# Side-chain changes in a minibinder against an archaeal PPC domain

The target was a PPC domain-containing protein from Archaea.

Target sequence: MASLDQGSDLLEGVSSVAASFGITCGVFSAIGALSFAEIAFYDQSAHIYRNRLMEEPVELISCQGNISSRGEKPFVHAHVSLAGRDYRVYGGHLVRGSVFAAEVHLRDLGKAHLVRMPDFATGLHLWADEP

Starting binder sequence: GDDSGGKTVDVIIGRPRPDGTRDVDVYIYLYDPDASSVTVEIYLLEQMVDDLDNPNVNVRVYDVYTEEELPNVNVTVILEVVDQ

Computed backbone of the complex, before any changes:
Amino acid sequence: MASLDQGSDLLEGVSSVAASFGITCGVFSAIGALSFAEIAFYDQSAHIYRNRLMEEPVELISCQGNISSRGEKPFVHAHVSLAGRDYRVYGGHLVRGSVFAAEVHLRDLGKAHLVRMPDFATGLHLWADEP
Amino acid sequence: GDDSGGKTVDVIIGRPRPDGTRDVDVYIYLYDPDASSVTVEIYLLEQMVDDLDNPNVNVRVYDVYTEEELPNVNVTVILEVVDQ
């Protein structure tokens, strides 16, 4: 369990906490409040990309994500549920979110089980290591 | 800037046309309807947008509570493509 710094970006904060515990493959959840956030949605039938910026205080009702490696650094992927001042909830792929207060629970899944590589995403066994 | 009361912004990125253009529709809902200007910065995911050289940007501004259009707001839109 970790608290993220006020004013930091949620995704960058999770990345830093993961690095501090040596987590290169993991999952996480978070709750809290953000001072603003941006989410994305892809309309699969229309092939239209949608983005929503909530530049207002929001409740981080849920944040669920994973941590993997991209090159030398962690890659953090998250989806969120955000509530504005009228209690309406909007969700999507988290693009960015400025932390007002956030509590993160991380779970380590072990080393090097997931590698994101442009040309080597298929058929790579370099990270399938022995326990 | 003058939009210190907050806002929500919806952005819809259309499919590219054969001539290389694509629509970018920006809907801005302001909590302060008396704002004279607004700056919006939107981060677009690279995997979802593969060519944004010639966007056809259409902007409309509304009062978030009344949903009435605010036609005299000076708008600056910044589109950043990010790797996520």

All structures and binding effects described here were computed, and none was measured.

## Mutant 1: D10N and Y65V

Were the binder to take on D10N and Y65V, the predicted result would be a large loss of binding. In the parent, here the starting design, Asp10 on the first strand formed a salt bridge with target Arg52, while loop residue Tyr65 only grazed target Arg85. The mutant could not be placed reliably on the target. Asparagine lacks aspartate's charge, making the salt bridge a suspect, though the two changes could not be separated.

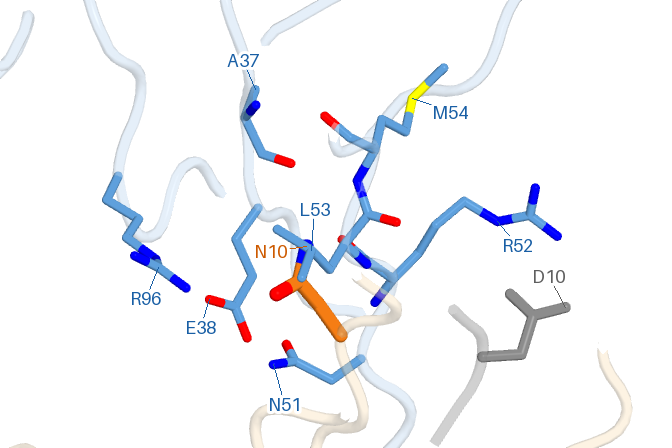
D10N overlaid on the parent's pose near target Asn51, Arg52 and Leu53, with the old side chain gray, the new one orange and target residues blue. Here and below, any dashes link polar atoms that lie close in one sampled model; a bond that most other predictions lack is treated as absent in the text.

## Mutant 2: K7R and E41K

Under K7R and E41K, predicted affinity fell sharply. Binder Lys7, on the first strand, had held target Glu55 through backbone pairing, packing and a salt bridge. Glu41, on the third strand, had made a backbone hydrogen bond to target Arg96. No dependable bound structure emerged. A lysine near Arg96 might be repelled, but the bulkier arginine at position 7 could also have been responsible.

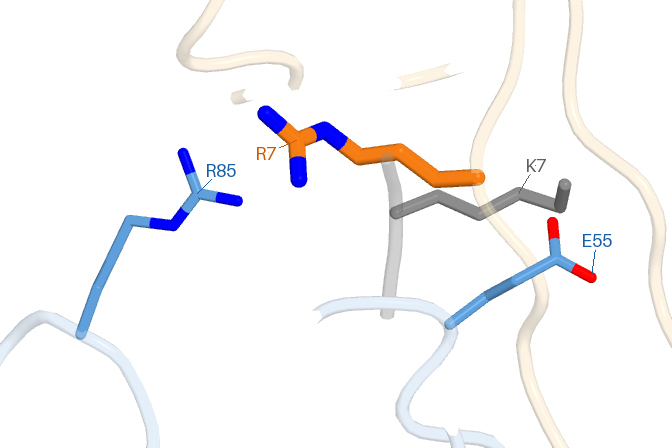
K7R overlaid on the parent's pose, with target Glu55 and Arg85.

## Mutant 3: K7R and V11Y

Against the target, the K7R and V11Y form was predicted to perform far worse than the parent. Binder Val11 had paired backbone to backbone with target Asn51, and again the binding mode became uncertain. Valine suits a strand, and a tyrosine ring may have crowded this one. Because K7R also appeared in mutant 2, it might instead account for both losses.

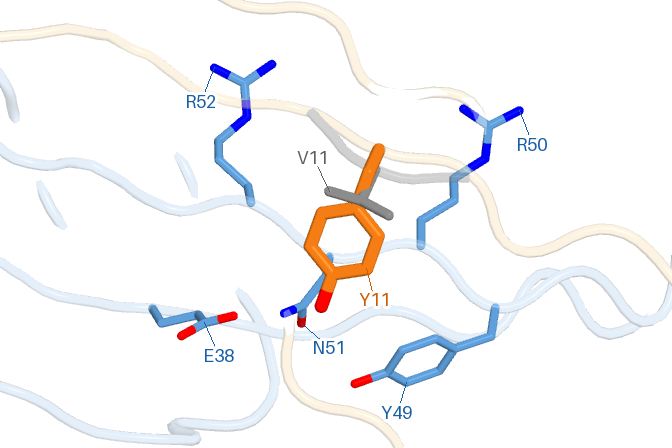
V11Y overlaid on the parent's pose, with target Tyr49, Arg50 and Asn51.

## Mutant 4: T8I and D34N

Once T8I and D34N were introduced, the modelled interaction strengthened. On the binder's first strand, Thr8 had packed against target Met54 alone, whereas Ile8 also reached Arg52 and Glu56. Its larger, nonpolar side chain plausibly covered the methionine and the carbon stems of those charged residues. Loop position 34 made no lasting contact in either form, so T8I was the likelier contributor, although it was not isolated. Both changes were carried into the new parent.

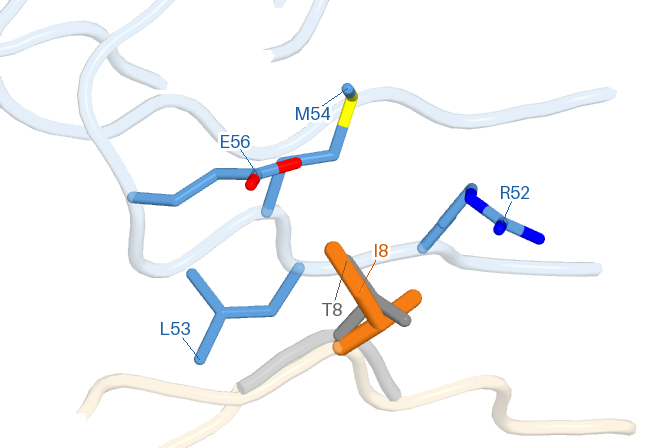
T8I beside target Arg52, Met54 and Glu56.

## Mutant 5: N72D and D83R

Were the binder to acquire N72D and D83R, the expected result would be essentially no change in binding. Loop position 72 had no stable contact before or after. Near the binder's C terminus, Arg83 gave up the salt bridge from Asp83 to target Arg70. Meanwhile, binder Ile42 and Met48 gained packing against target Glu38 and Ala40, respectively, and binder Gln84 hydrogen-bonded to target His93, which may have compensated. The parent was kept.

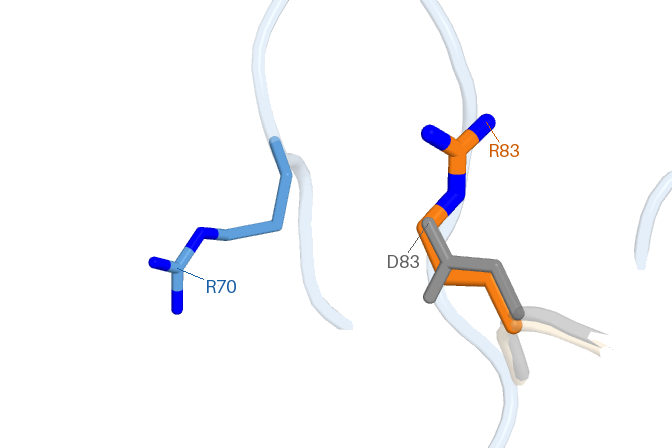
D83R beside target Arg70.

## Mutant 6: D10A and Q84I

Under D10A and Q84I, computed affinity dropped steeply, and no trustworthy complex was obtained. Alanine could not maintain binder Asp10's salt bridge to target Arg52. The binder's terminal Gln84 had hydrogen-bonded through its backbone to target Arg70, and had both packed on target Val95 and bonded to its backbone. Isoleucine has no polar side-chain group, so each change removed a polar partner.

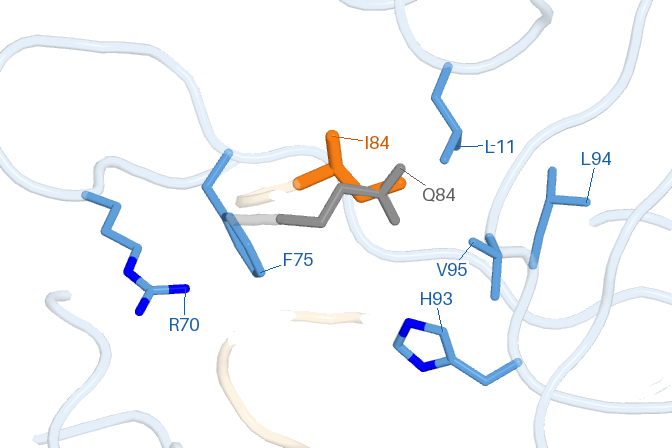
Q84I among target Arg70, His93 and Val95.

## Mutant 7: Q47S and Q84I

The Q47S and Q84I form was predicted to perform on a par with the parent, which stayed in place. In a binder loop, the short Ser47 lost the packing that Gln47 had made on target His125. Ile84 still lay against target Val95, though without the hydrogen bonds. Since Q84I was tolerated here, D10A became the more probable cause of the loss in mutant 6.

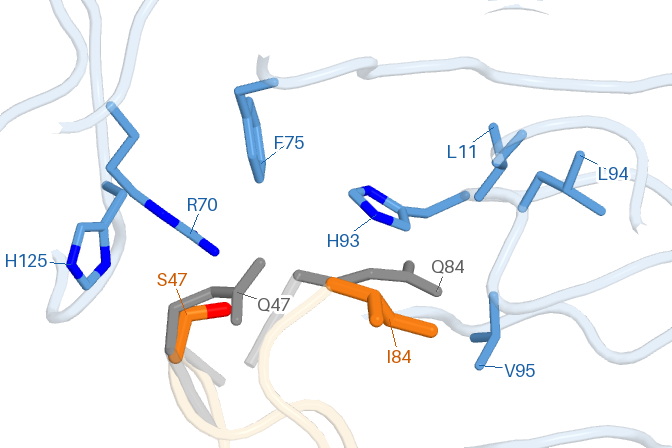
Q84I and Q47S with target Arg70, Val95 and His125.

## Mutant 8: I42K and D83N

Once I42K and D83N were introduced, the predicted interaction weakened greatly, leaving no reliable pose. Binder Ile42, on the third strand, had packed against target Asn51 and Leu53, and lysine would put a charge on that contact. Asn83 could not form a salt bridge with target Arg70, but mutant 5 had tolerated losing that bridge, which pointed toward I42K.

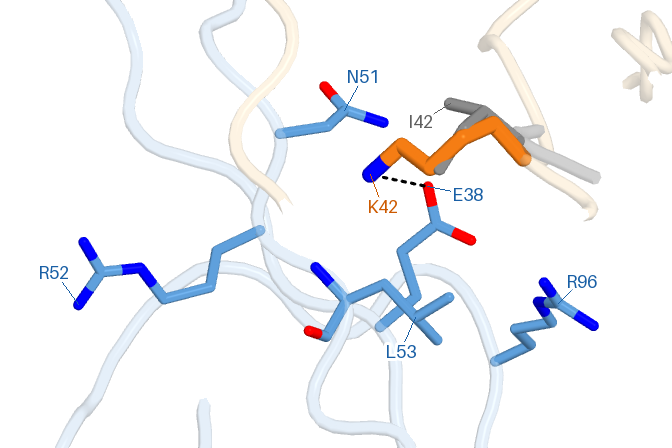
I42K near target Glu38, Asn51 and Leu53.

## Mutant 9: I13M and L45A

Were I13M and L45A made, binding would be expected to stay about the same. Binder Ile13 had paired with the backbone of target Tyr49 and packed against it, while Met13 only brushed target Ile48 and Tyr49. On the third strand, Ala45 kept Leu45's packing on Tyr49 but lost a backbone hydrogen bond to it, along with packing on target His93 and Val95. The contacts did not explain why this cost so little. Neither change was retained.

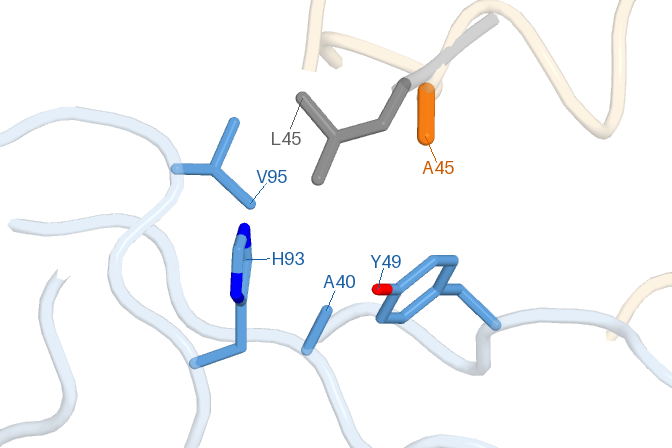
L45A with target Tyr49, His93 and Val95.

## Mutant 10: Q47E and D83R

Under Q47E and D83R, predicted affinity moved upward. Binder Glu47, similar in size to glutamine, kept the packing on target His125 and added a salt bridge to target Arg70. Binder Arg83 lost its own bridge and sat near that same positive charge, while Gln84 gained packing on target Leu11 and a hydrogen bond to target His93. D83R had brought no gain in mutant 5, suggesting that Glu47 helped, either alone or by taking over Arg70 from position 83. This mutant became the parent.

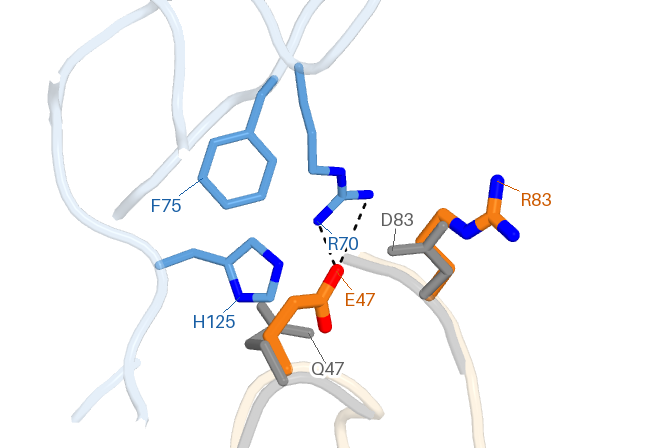
Q47E and D83R with target Arg70, Phe75 and His125.

## Mutant 11: R15K and E47R

Against the target, the R15K and E47R form was computed to do worse than the parent. Binder loop residue Arg15 had packed on target Ala46 and hydrogen-bonded to its backbone, but Lys15 hardly reached it. Arg47 packed on target Tyr49 rather than His125 and replaced the attraction to target Arg70 with a like charge. Binder Gln84 also lost contact with target Leu11 and the Leu94 backbone. Both changes plausibly contributed.

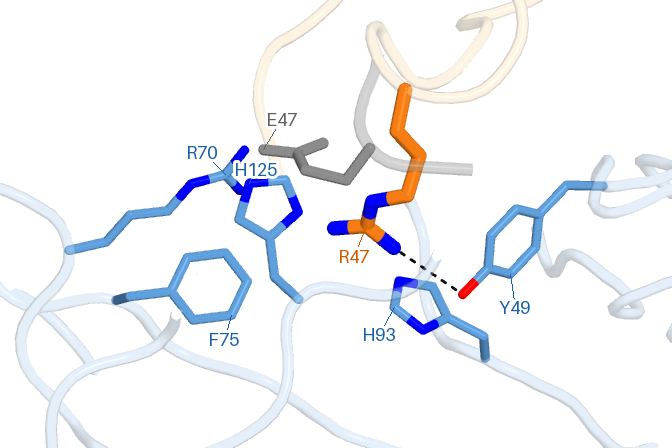
E47R near target Tyr49, Arg70 and His125.

## Mutant 12: Y31F and L44F

Once Y31F and L44F were introduced, the modelled interaction persisted at about the same strength, so the parent remained. In a binder loop, Phe31 kept the ring packing on target Glu56 and Arg85 but lacked the hydroxyl for Tyr31's hydrogen bond to Glu56. On the third strand, Phe44 packed on target Asn51, whereas Leu44 had touched Tyr49, and binder Ile13 lost its backbone pairing with Tyr49. Neither hydrogen bond appeared essential here.

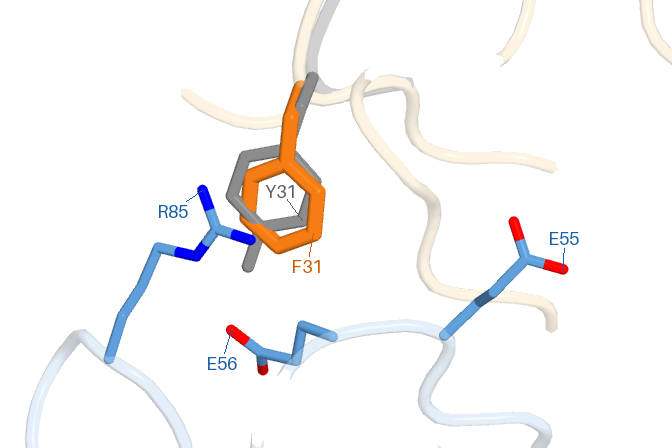
Y31F with target Glu55, Glu56 and Arg85.

## Mutant 13: D10S and Q84N

Were the binder to adopt D10S and Q84N, a large loss of binding would be predicted. Its position on the target became uncertain. Serine could not replace binder Asp10's charge opposite target Arg52. Binder Gln84 had packed on target Leu11 and Phe75 and hydrogen-bonded to His93 and the backbone of Leu94 and Val95. The shorter asparagine might have missed those partners, although Asp10 was the recurring suspect.

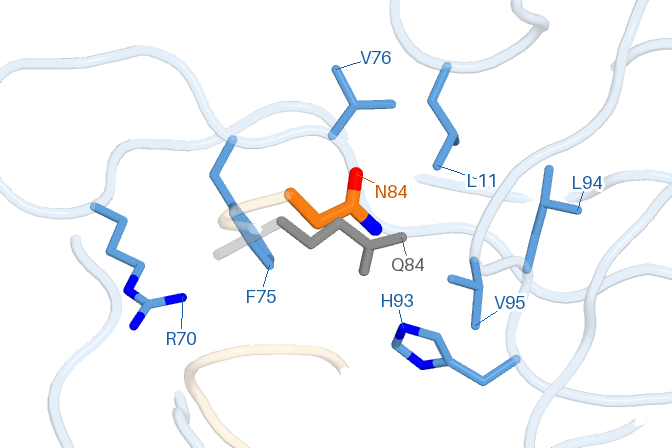
Q84N among target Leu11, Phe75, His93, Leu94 and Val95.

## Mutant 14: L45Y and E47H

Under L45Y and E47H, expected affinity declined. Binder Tyr45 kept the packing on target Val95 but lost target His93 and the backbone bond to target Tyr49. His47 made no lasting contact, giving up target Arg70 and His125, and binder Gln84 lost its contacts with target Leu11, His93 and Leu94. The missing negative charge and a crowding tyrosine ring were both possible causes.

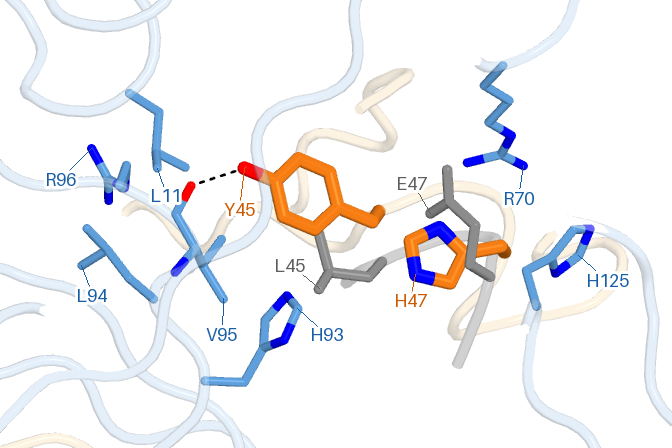
L45Y and E47H with target Arg70, His93, Val95 and His125.

## Mutant 15: I8V and E47P

The I8V and E47P form was predicted to bind less well than the parent. One carbon smaller than isoleucine, binder Val8 touched target Arg52 but no longer Met54 or Glu56. Pro47 lost the Arg70 bridge and His125 packing, only skimming target His47 and Gly123. Binder Gln84 gained a backbone bond to Arg70, but binder Ile12, Ile13 and Arg15 lost contacts with target Arg50, Tyr49 and Ala46, respectively. Reduced packing, lost charge and proline's rigidity may all have mattered.

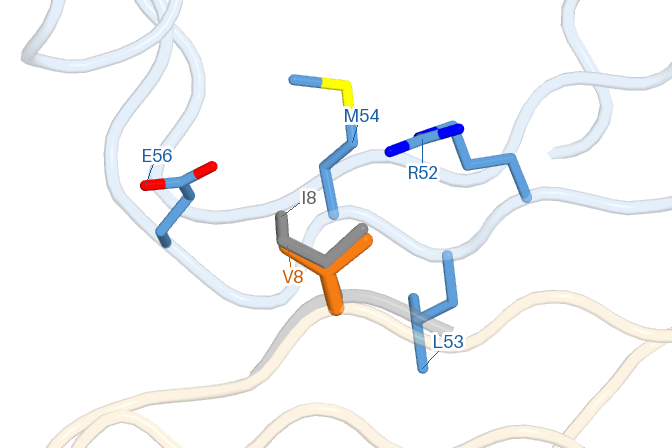
I8V beside target Arg52, Met54 and Glu56.

## Mutant 16: D10E and R15H

Once D10E and R15H were introduced, the predicted interaction weakened greatly. Yet binder Glu10 still formed the salt bridge to target Arg52, and His15 still hydrogen-bonded to the backbone of target Ala46, losing only the packing there. The contacts did not account for so large a drop. If position 10 was responsible, aspartate's short length mattered as well as its charge.

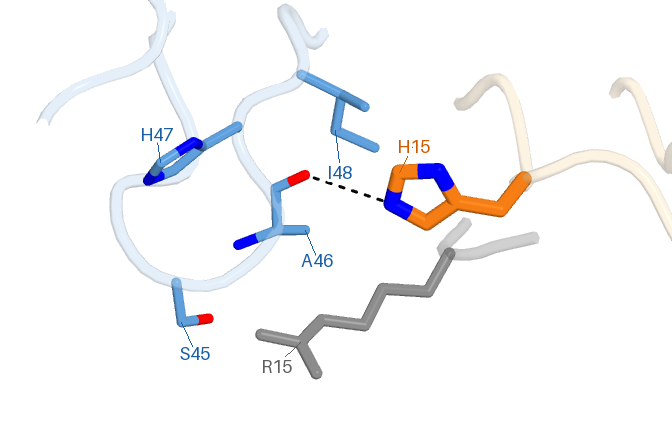
R15H beside target Ser45, Ala46 and His47.

## What this target wants from a binder

The best design was mutant 10, carrying T8I, D34N, Q47E and D83R. It was predicted to bind far better than the starting design, with a confidently modelled interface.

Final binder sequence: GDDSGGKIVDVIIGRPRPDGTRDVDVYIYLYDPNASSVTVEIYLLEEMVDDLDNPNVNVRVYDVYTEEELPNVNVTVILEVVRQ

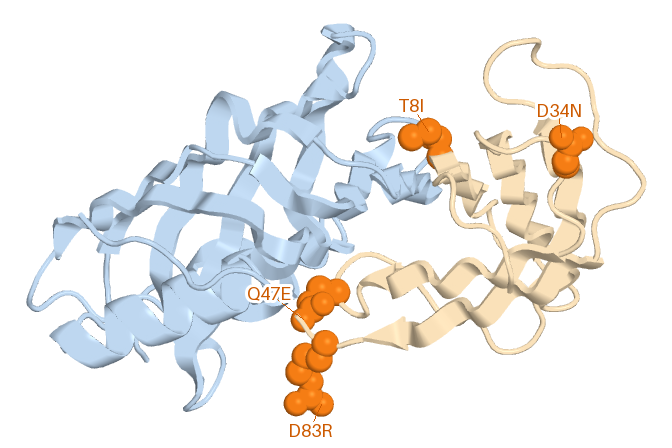
The whole final complex, with the target pale blue, the binder pale orange and the side chains that differ from the start as orange spheres.

The predictions favored a binder strand that paired, through positions 7, 9, 11 and 13, with the backbone of target Glu55, Leu53, Asn51 and Tyr49. Along it, they favored a branched hydrophobic residue at 8 large enough to reach target Met54 and Glu56, and aspartate at 10 opposite target Arg52. Every mutant that replaced Asp10 fared far worse, even with glutamate, though each carried a second change. With the same caveat, they supported keeping Lys7, Val11 and Arg15.

Beyond that strand, the predictions favored nonpolar Ile42 against target Leu53, and glutamate at 47 to engage target Arg70 and His125. Binder Gln84 made a rich set of contacts, although isoleucine was tolerated there in an earlier parent. Positions 13, 31, 44, 45 and 83 also accepted some change.

The predictions argued against lysine at binder positions 41 or 42, a bulky ring at 11, and trading Glu47 for arginine, histidine or proline. Because all changes came in pairs, these remained inferences about individual residues.